User: The target is the phosphate ABC transporter substrate-binding protein from Vibrio.

Target sequence: MHSRWLALTILFIWPICYAEDFAVITFNNELQPLRANQVKMLYRGRLNHLEGIAIKLADLPDNSPIRQQFYQALLNKTPSQMNMIWARQSFSGQSSAPYELENDSVSDVMDWLINNPNGVAYLPASLLPADVNVLYTLNN

Starting binder: SREERKRRLEAAIEALEAAGADEYYEIFLKAYKDTFLNPDNEDSEDDIAEDITNIAQNAIDELAKKGLKELAKTLYIIFFA

A model of the two together, with the target as the first chain:
């Protein structure tokens, strides 16, 4: 009985590195897809309305590697730089900082979006549930 | 230049206020305050220029879609002519 399986075991070297794309999402289905610069302006606090609607932002927890990757890809900013940007804007009354979620889970993001109808959040694109409005896809 | 961006924002704010385009007035006014009235703003001049260009392009496109073509043309002249 000839073993035909010995030559096939080496075919499954998956690339371990894959691009972690992000989606910027809302449950407000009336909002249109965004340009990259609009998303950058939202997360730098330079834009706080879309189509006449006041936007609330959520952010993943400060210690989340996903948050760090998001801001690095979107803005080329470190966590320290982002904390400084938002702290200065909040202190001066220019913009409110994003609401920081307790966990970096899909359920925490979805729960927040349900309770904030004009809310905007982000997730890795691979983790999106069905029936969310994707405003922007960030290719990382 | 920074001074030219300031003058363009001021002209746009005046035109938008006069037209009663409140949504766009508020967006341009925020950009002006953040850029020129906030000494703690550390945005690079490249980021500022990109932001202003994006705000202007978006407003022009949306105003034209709403049938406000003369106002859209006014903004186009201010920022791109």
């Amino acid at each position: 009985m000839h073993s035909r399986w010995l030559a096939l075991t080496i075919l499954f070297i998956w690339p371990i590195c894959y691009a972690e794309d992000f989606a910027v999402i809302t449950f407000n289905n009336e909002l249109q897809p965004l340009r990259a610069n609009q998303v950058k302006m939202l997360y730098r606090g330079r834009l706080n309305h879309l189509e006449g609607i006041a936007i609330k932002l959520a952010d993943l927890p400060d210690n989340s590697p996903i948050r760090q990757q998001f801001y690095q890809a979107l803005l080329n900013k470190t966590p320290s730089q982002m904390n400084m940007i938002w702290a200065r804007q909040s202190f001066s009354g220019q913009s409110s900082a994003p609401y920081e979620l307790e966990n970096d889970s899909v359920s925490d993001v979805m729960d927040w979006l349900i309770n904030n109808p004009n809310g905007v959040a982000y997730l890795p694109a691979s983790l999106l549930p069905a029936d969310v409005n994707v405003l922007y896809t960030l290719n990382n | 230049s920074r001074e030219e961006r300031k003058r363009r924002l001021e002209a746009a704010i005046e035109a938008l206020e006069a037209a009663g385009a409140d949504e766009y007035y508020e967006i341009f006014l925020k950009a002006y305050k953040d850029t020129f009235l906030n000494p703690d703003n550390e945005d690079s001049e490249d980021d500022i220029a990109e932001d202003i260009t994006n705000i202007a392009q978006n407003a022009i496109d949306e105003l034209a879609k709403k049938g406000l073509k003369e106002l859209a043309k006014t903004l186009y002249i201010i920022f791109f002519a």

The structures and binding effects discussed here may be plausible, but all are predicted, not measured. How does N41G/D47G/N54F fare?

Reply: It scores below the starting design, which remains the running best. Originally, the binder's loop residue N41 hydrogen-bonds to target R46, while in helix 3, D47 grazes target R44 and N54 rests against target N37. The mutant has no reliable docking position. Glycines may loosen the backbone and phenylalanine may crowd the interface, but these effects cannot be separated.

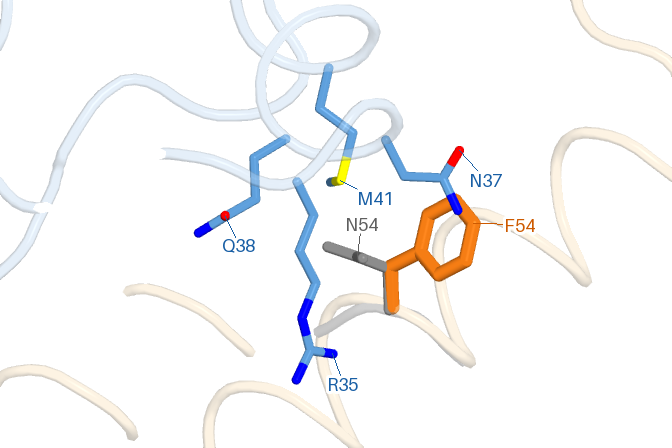
N54F on the earlier pose, with the old side chain gray, the new one orange, and target R35, N37, Q38 and M41 blue. In every panel, a dashed line is a polar contact in that particular model; some don't hold up in repeat predictions, and the text doesn't count them.

User: What about E23Y/D34W/D51N?

Reply: This mutant underperforms the running best in silico. In binder helix 2, E23 touches target E51 and G52, and D34 forms a salt bridge with target R46. In helix 3, D51 pairs with target R44. With these acids replaced, the binder's placement is uncertain. Lost attraction to the arginines is a plausible cause, though no change is isolated.

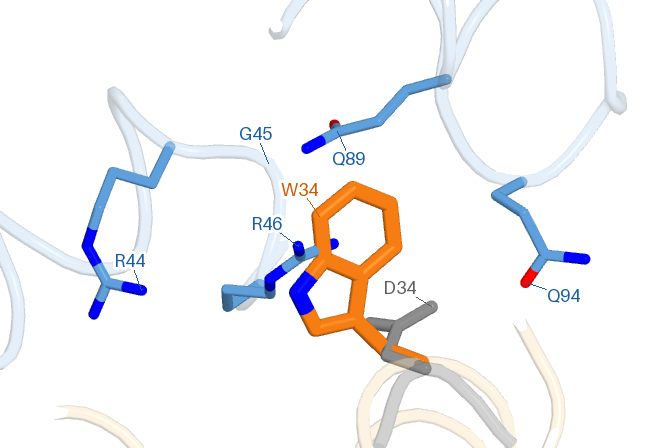
D34W on the earlier pose, near target R44, G45, R46, Q89 and Q94.

User: What does I55K do?

Reply: It is inferior to the running best by the score. I55, in binder helix 3, lies against target M41, and the lysine mutant cannot be placed with confidence. A charged side chain probably makes a poor partner for the nonpolar methionine.

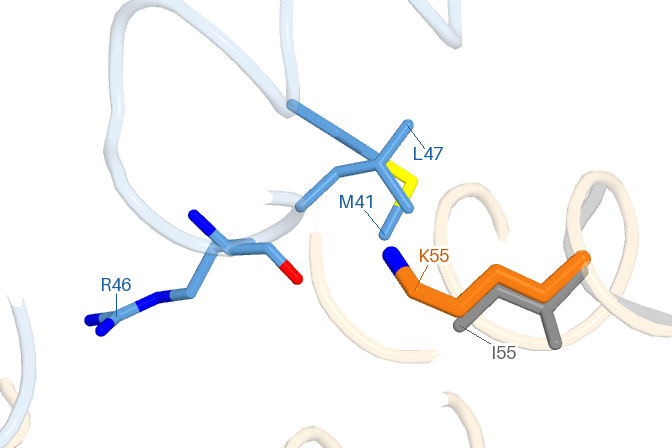
I55K on the earlier pose, near target M41, R46 and L47.

User: And D51E?

Reply: It scores far above the starting design and becomes the running best. In binder helix 3, D51 touches target M41 and pairs with R44, whereas E51 lies against both target R44 and R46 and forms salt bridges with them. The charge is the same, so glutamate's extra reach likely matters.

The binder also shifts. Its D34 gains a salt bridge to target R88, A31 meets target R46, and K30 settles against target Q94. Meanwhile, its E23 and K30 lose hydrogen bonds to the backbone of target G52 and G45, respectively.

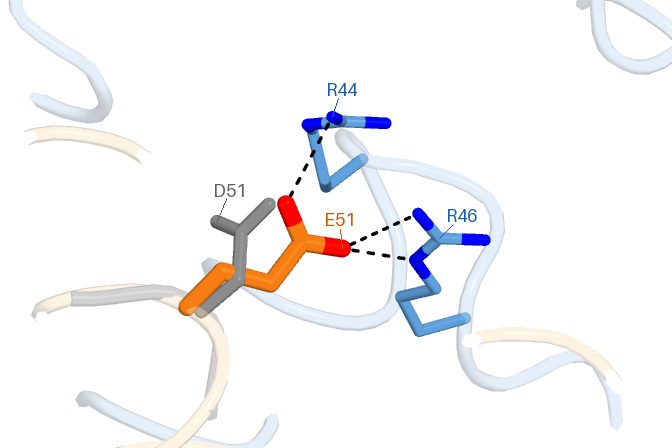
D51E with target R44 and R46, the old binder overlaid on the new pose.

User: How does D43Y compare?

Reply: It falls far below the running best in score. The binder's loop residue D43 now forms salt bridges with target R44 and R88, and with tyrosine no dependable complex emerges. A bulky, neutral ring presumably suits this positively charged patch poorly.

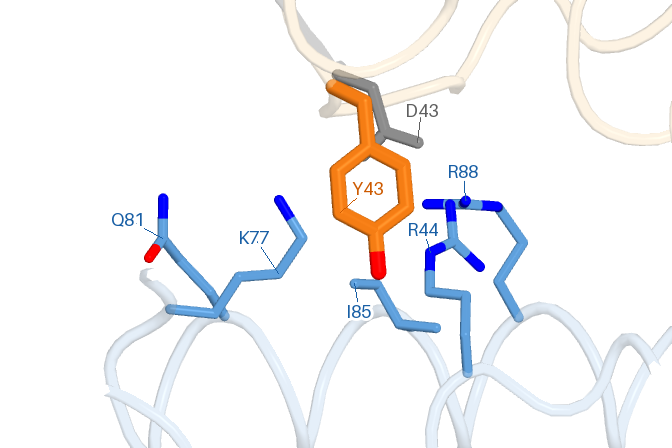
D43Y on the earlier pose, near target R44, K77, Q81, I85 and R88.

User: What happens with A31Y/N41Q/E51Y?

Reply: By the score, it is far inferior to the running best. Beforehand, binder A31 in helix 2 touches target R46, loop residue N41 touches target R88, and E51 pairs with target R44 and R46. The mutant's contacts are too uncertain to read. Losing the glutamate is a natural suspect, but the other changes may contribute.

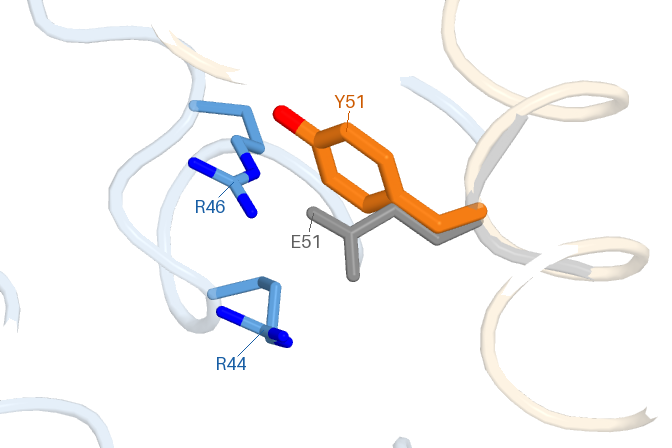
E51Y on the earlier pose, beside target R44 and R46.

User: What about D34P?

Reply: It greatly underperforms the running best in silico. Binder D34 rests on target R46 and forms salt bridges with R46 and R88, while the mutant has no trustworthy placement. Proline removes the charge and lacks the backbone hydrogen that a helix uses for bonding, so it may also distort helix 2.

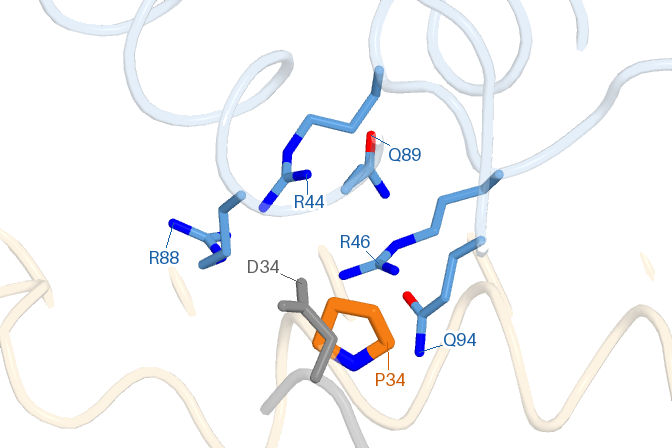
D34P on the earlier pose, near target R44, R46, R88, Q89 and Q94.

User: And K33H?

Reply: It scores about level with the running best and is not kept. Lysine and histidine alike only brush target Q94 from binder helix 2, which may explain the indifference. Binder N58 gains a hydrogen bond to target Q38, without evident benefit.

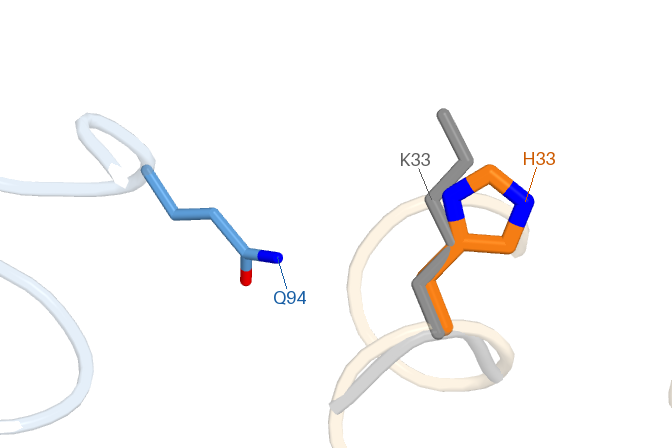
K33H beside target Q94.

User: How does K30N/D43E/Q57E fare?

Reply: It outperforms the running best in silico and replaces it, so these changes are carried forward with D51E. In the binder's loop, E43 keeps the salt bridges to target R44 and R88, adds one to K77 and leans on I85. In helix 2, N30 still touches target Q94 but loses the backbone hydrogen bond made by K30. Position 57 in helix 3 skims target N37 before and after. Binder D34 also gains a hydrogen bond to target Q89.

The longer acid at 43 looks like the best explanation, although this mutant does not isolate it.

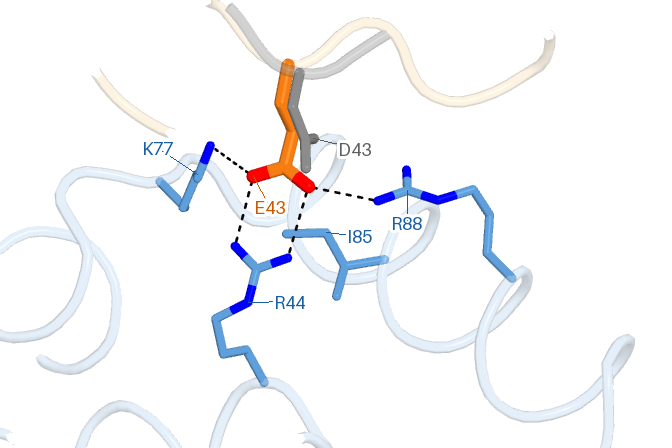
D43E among target R44, K77, I85 and R88.

User: What does E43V do?

Reply: The mutant scores below the running best. Valine makes no lasting contact where the binder's glutamate reaches target R44, K77, I85 and R88, and binder D34 also loses its salt bridge to target R88. Together with D43Y, this suggests that the loop needs negative charge here, despite the nonpolar isoleucine nearby.

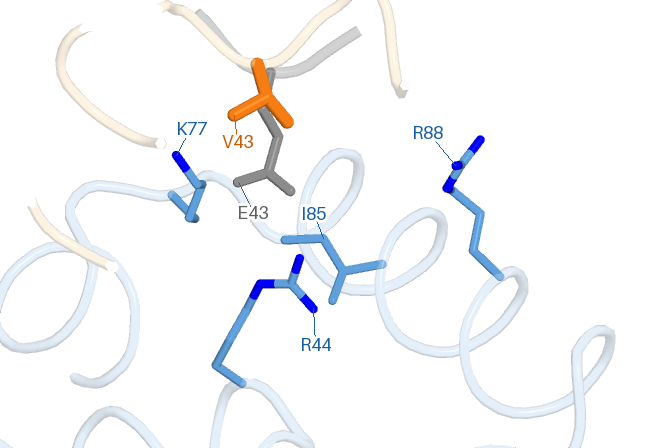
E43V among target R44, K77, I85 and R88.

User: What about N58L?

Reply: The score rates it inferior to the running best. N58, in binder helix 3, hydrogen-bonds to target R35 and Q38 and touches M41. Leucine sits against target Q38 and L47, but its side chain cannot form those bonds. Binder D61 also stops resting on target R35, though D34 gains a salt bridge to target R44. Polar contacts seem more useful here than added hydrophobic surface.

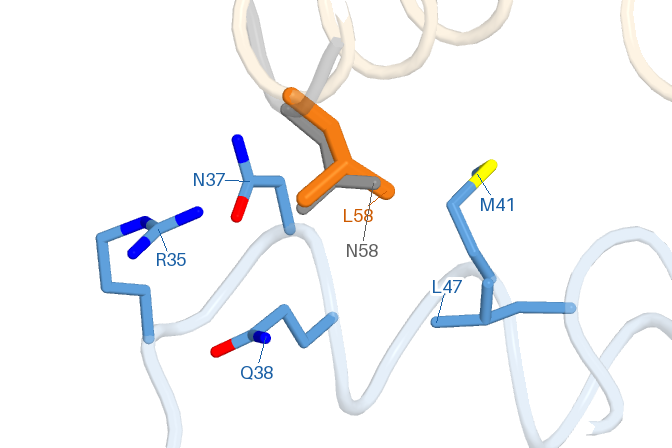
N58L near target R35, N37, Q38, M41 and L47.

User: How does A31F compare?

Reply: It roughly ties the running best in silico, so alanine stays. Either side chain contacts target R46 from binder helix 2, and the mutant loses the hydrogen bond between binder D34 and target Q89. There appears to be room for a ring, but no net reward.

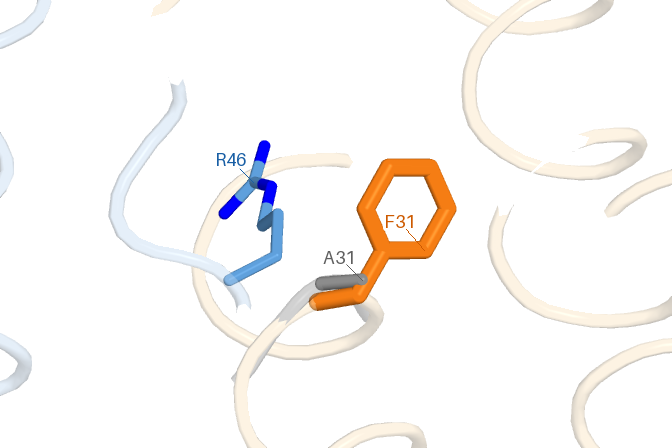
A31F beside target R46.

User: And E57N?

Reply: The score is about the same, and the running best stands. Both residues make only glancing contact with target N37 from binder helix 3. Charge here seems unimportant, which suggests that Q57E contributes little to the earlier gain.

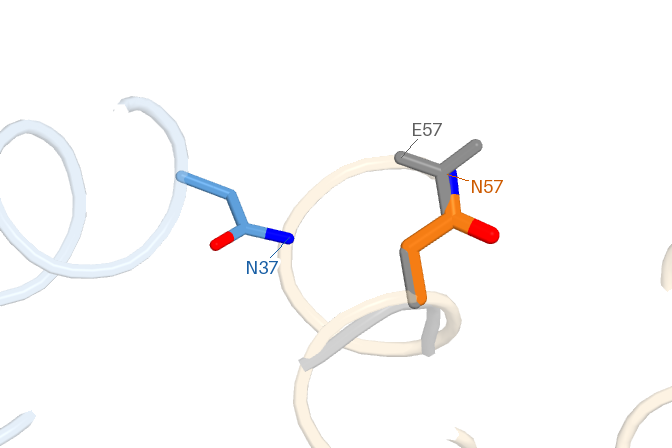
E57N beside target N37.

User: What happens with D34Q?

Reply: In silico, it underperforms the running best. Glutamine in binder helix 2 hydrogen-bonds to target R46 and Q89, but aspartate's salt bridges to target R46 and R88 are gone. A new hydrogen bond from binder N30 to target Q94 does not make up the difference. Since glutamine is comfortable in helices, the missing charge is the likely cause.

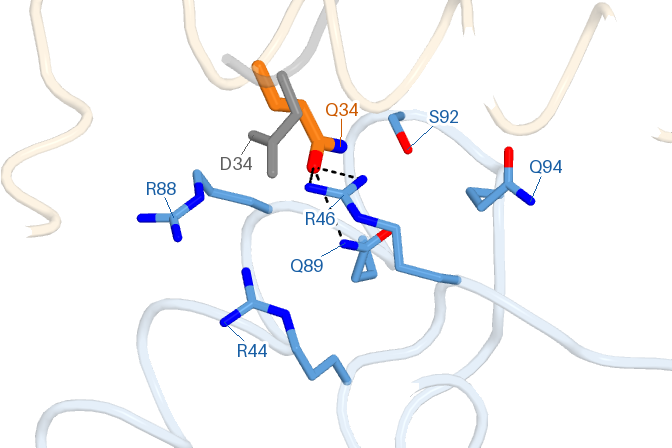
D34Q near target R44, R46, R88, Q89, S92 and Q94.

User: What does E23S do?

Reply: It is on a par with the running best by the score and is not adopted. In the current pose, E23 in binder helix 2 only grazes target H49, and serine has no persistent partner. This acid apparently lies too far toward the edge to matter much.

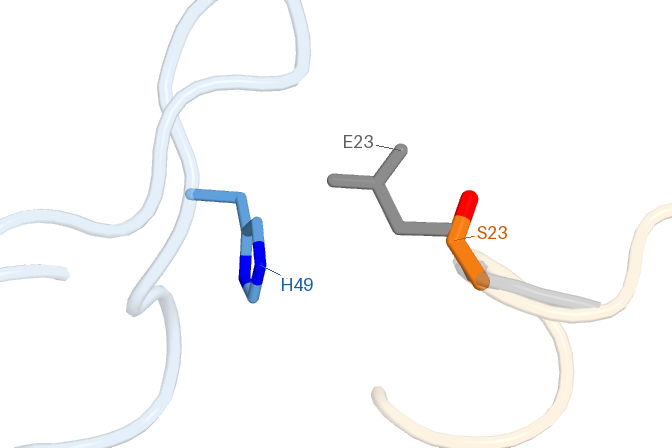
E23S near target H49.

User: How does A31K/D40F/E50G fare?

Reply: It scores far below the running best. Before the changes, binder A31 touches target R46, loop residue D40 brushes target R88, and E50 in helix 3 pairs with target K40. Afterward, no convincing arrangement is predicted. Lysine may repel target R46, phenylalanine removes an acid near target R88, and glycine gives up a salt bridge and may weaken the helix. Any of these could contribute.

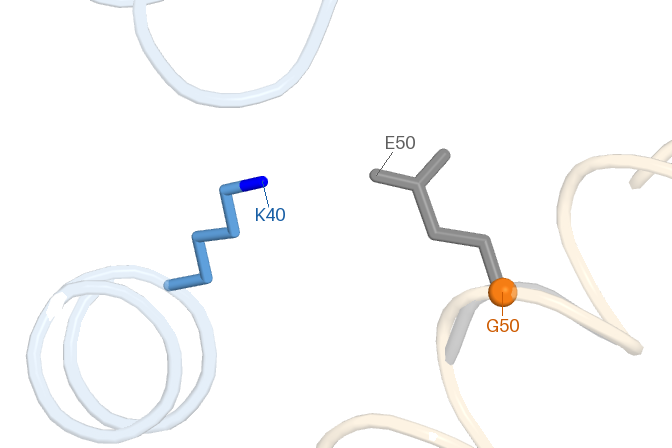
E50G on the earlier pose, beside target K40.

User: What about E43D/E50A/E62Y?

Reply: It is inferior by the score, leaving the running best in place. The binder's shorter D43 keeps salt bridges to target R44 and K77 but loses R88 and I85. In helix 3, E50 and E62 pair with target K40 and R35, respectively, while their replacements find no stable contact. Binder D34 gains a salt bridge to target R44 but loses its hydrogen bond to Q89, and binder N58 loses its bond to target R35. Reduced charge pairing probably explains the decline, with each change's share unknown.

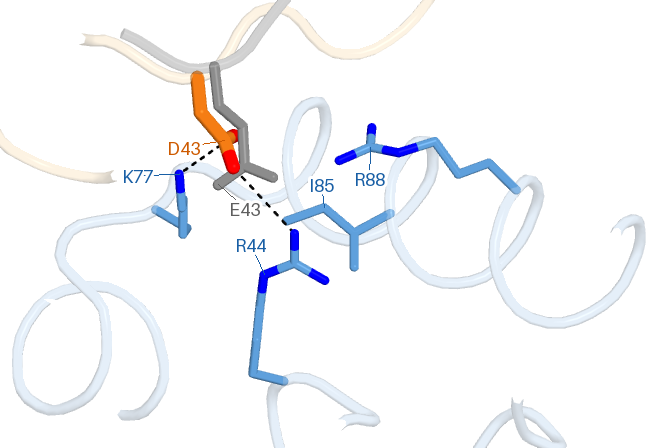
E43D among target R44, K77, I85 and R88.

User: Which design is best overall?

Reply: The one carrying K30N/D43E/D51E/Q57E, which scores far above the start and has a confidently predicted interface.

Its sequence: SREERKRRLEAAIEALEAAGADEYYEIFLNAYKDTFLNPDNEESEDDIAEEITNIAENAIDELAKKGLKELAKTLYIIFFA

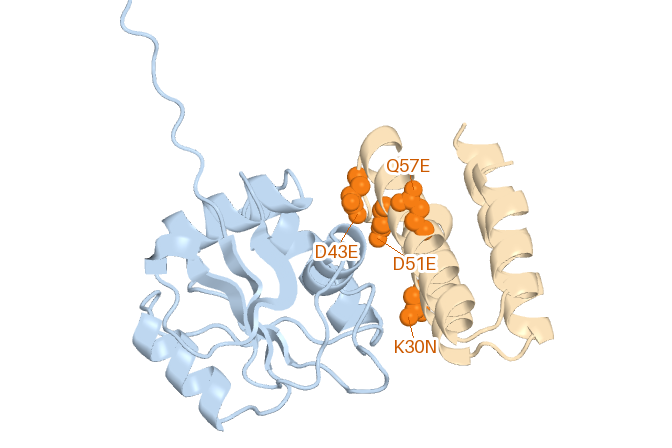
The whole final complex, with the target pale blue, the binder pale orange and side chains that differ from the start as orange spheres.

User: What does this target want from a binder?

Reply: The predictions favor acids that reach the target's basic cluster of R44, R46, K77 and R88. On the binder, that means glutamate at 51, aspartate at 34 and an acid, probably best glutamate, at 43. Length matters as well as charge, since D51E alone brings a large predicted gain.

Along helix 3, they favor nonpolar I55 against target M41 and hydrogen-bonding N58 beside target R35 and Q38. Binder E50 pairs with target K40, D47 with target K77, and D61 and E62 with target R35, though none of these acids is tested alone. Binder positions 23, 31, 33 and 57 tolerate the single changes tried, without benefit.

For predicted binding, avoid removing the charge at 34 or 43, putting proline at 34, placing lysine at 55 or trading the polar side chain at 58 for leucine. Neutral residues at 51 and glycines in helix 3 also look risky, although that evidence comes only from combined changes.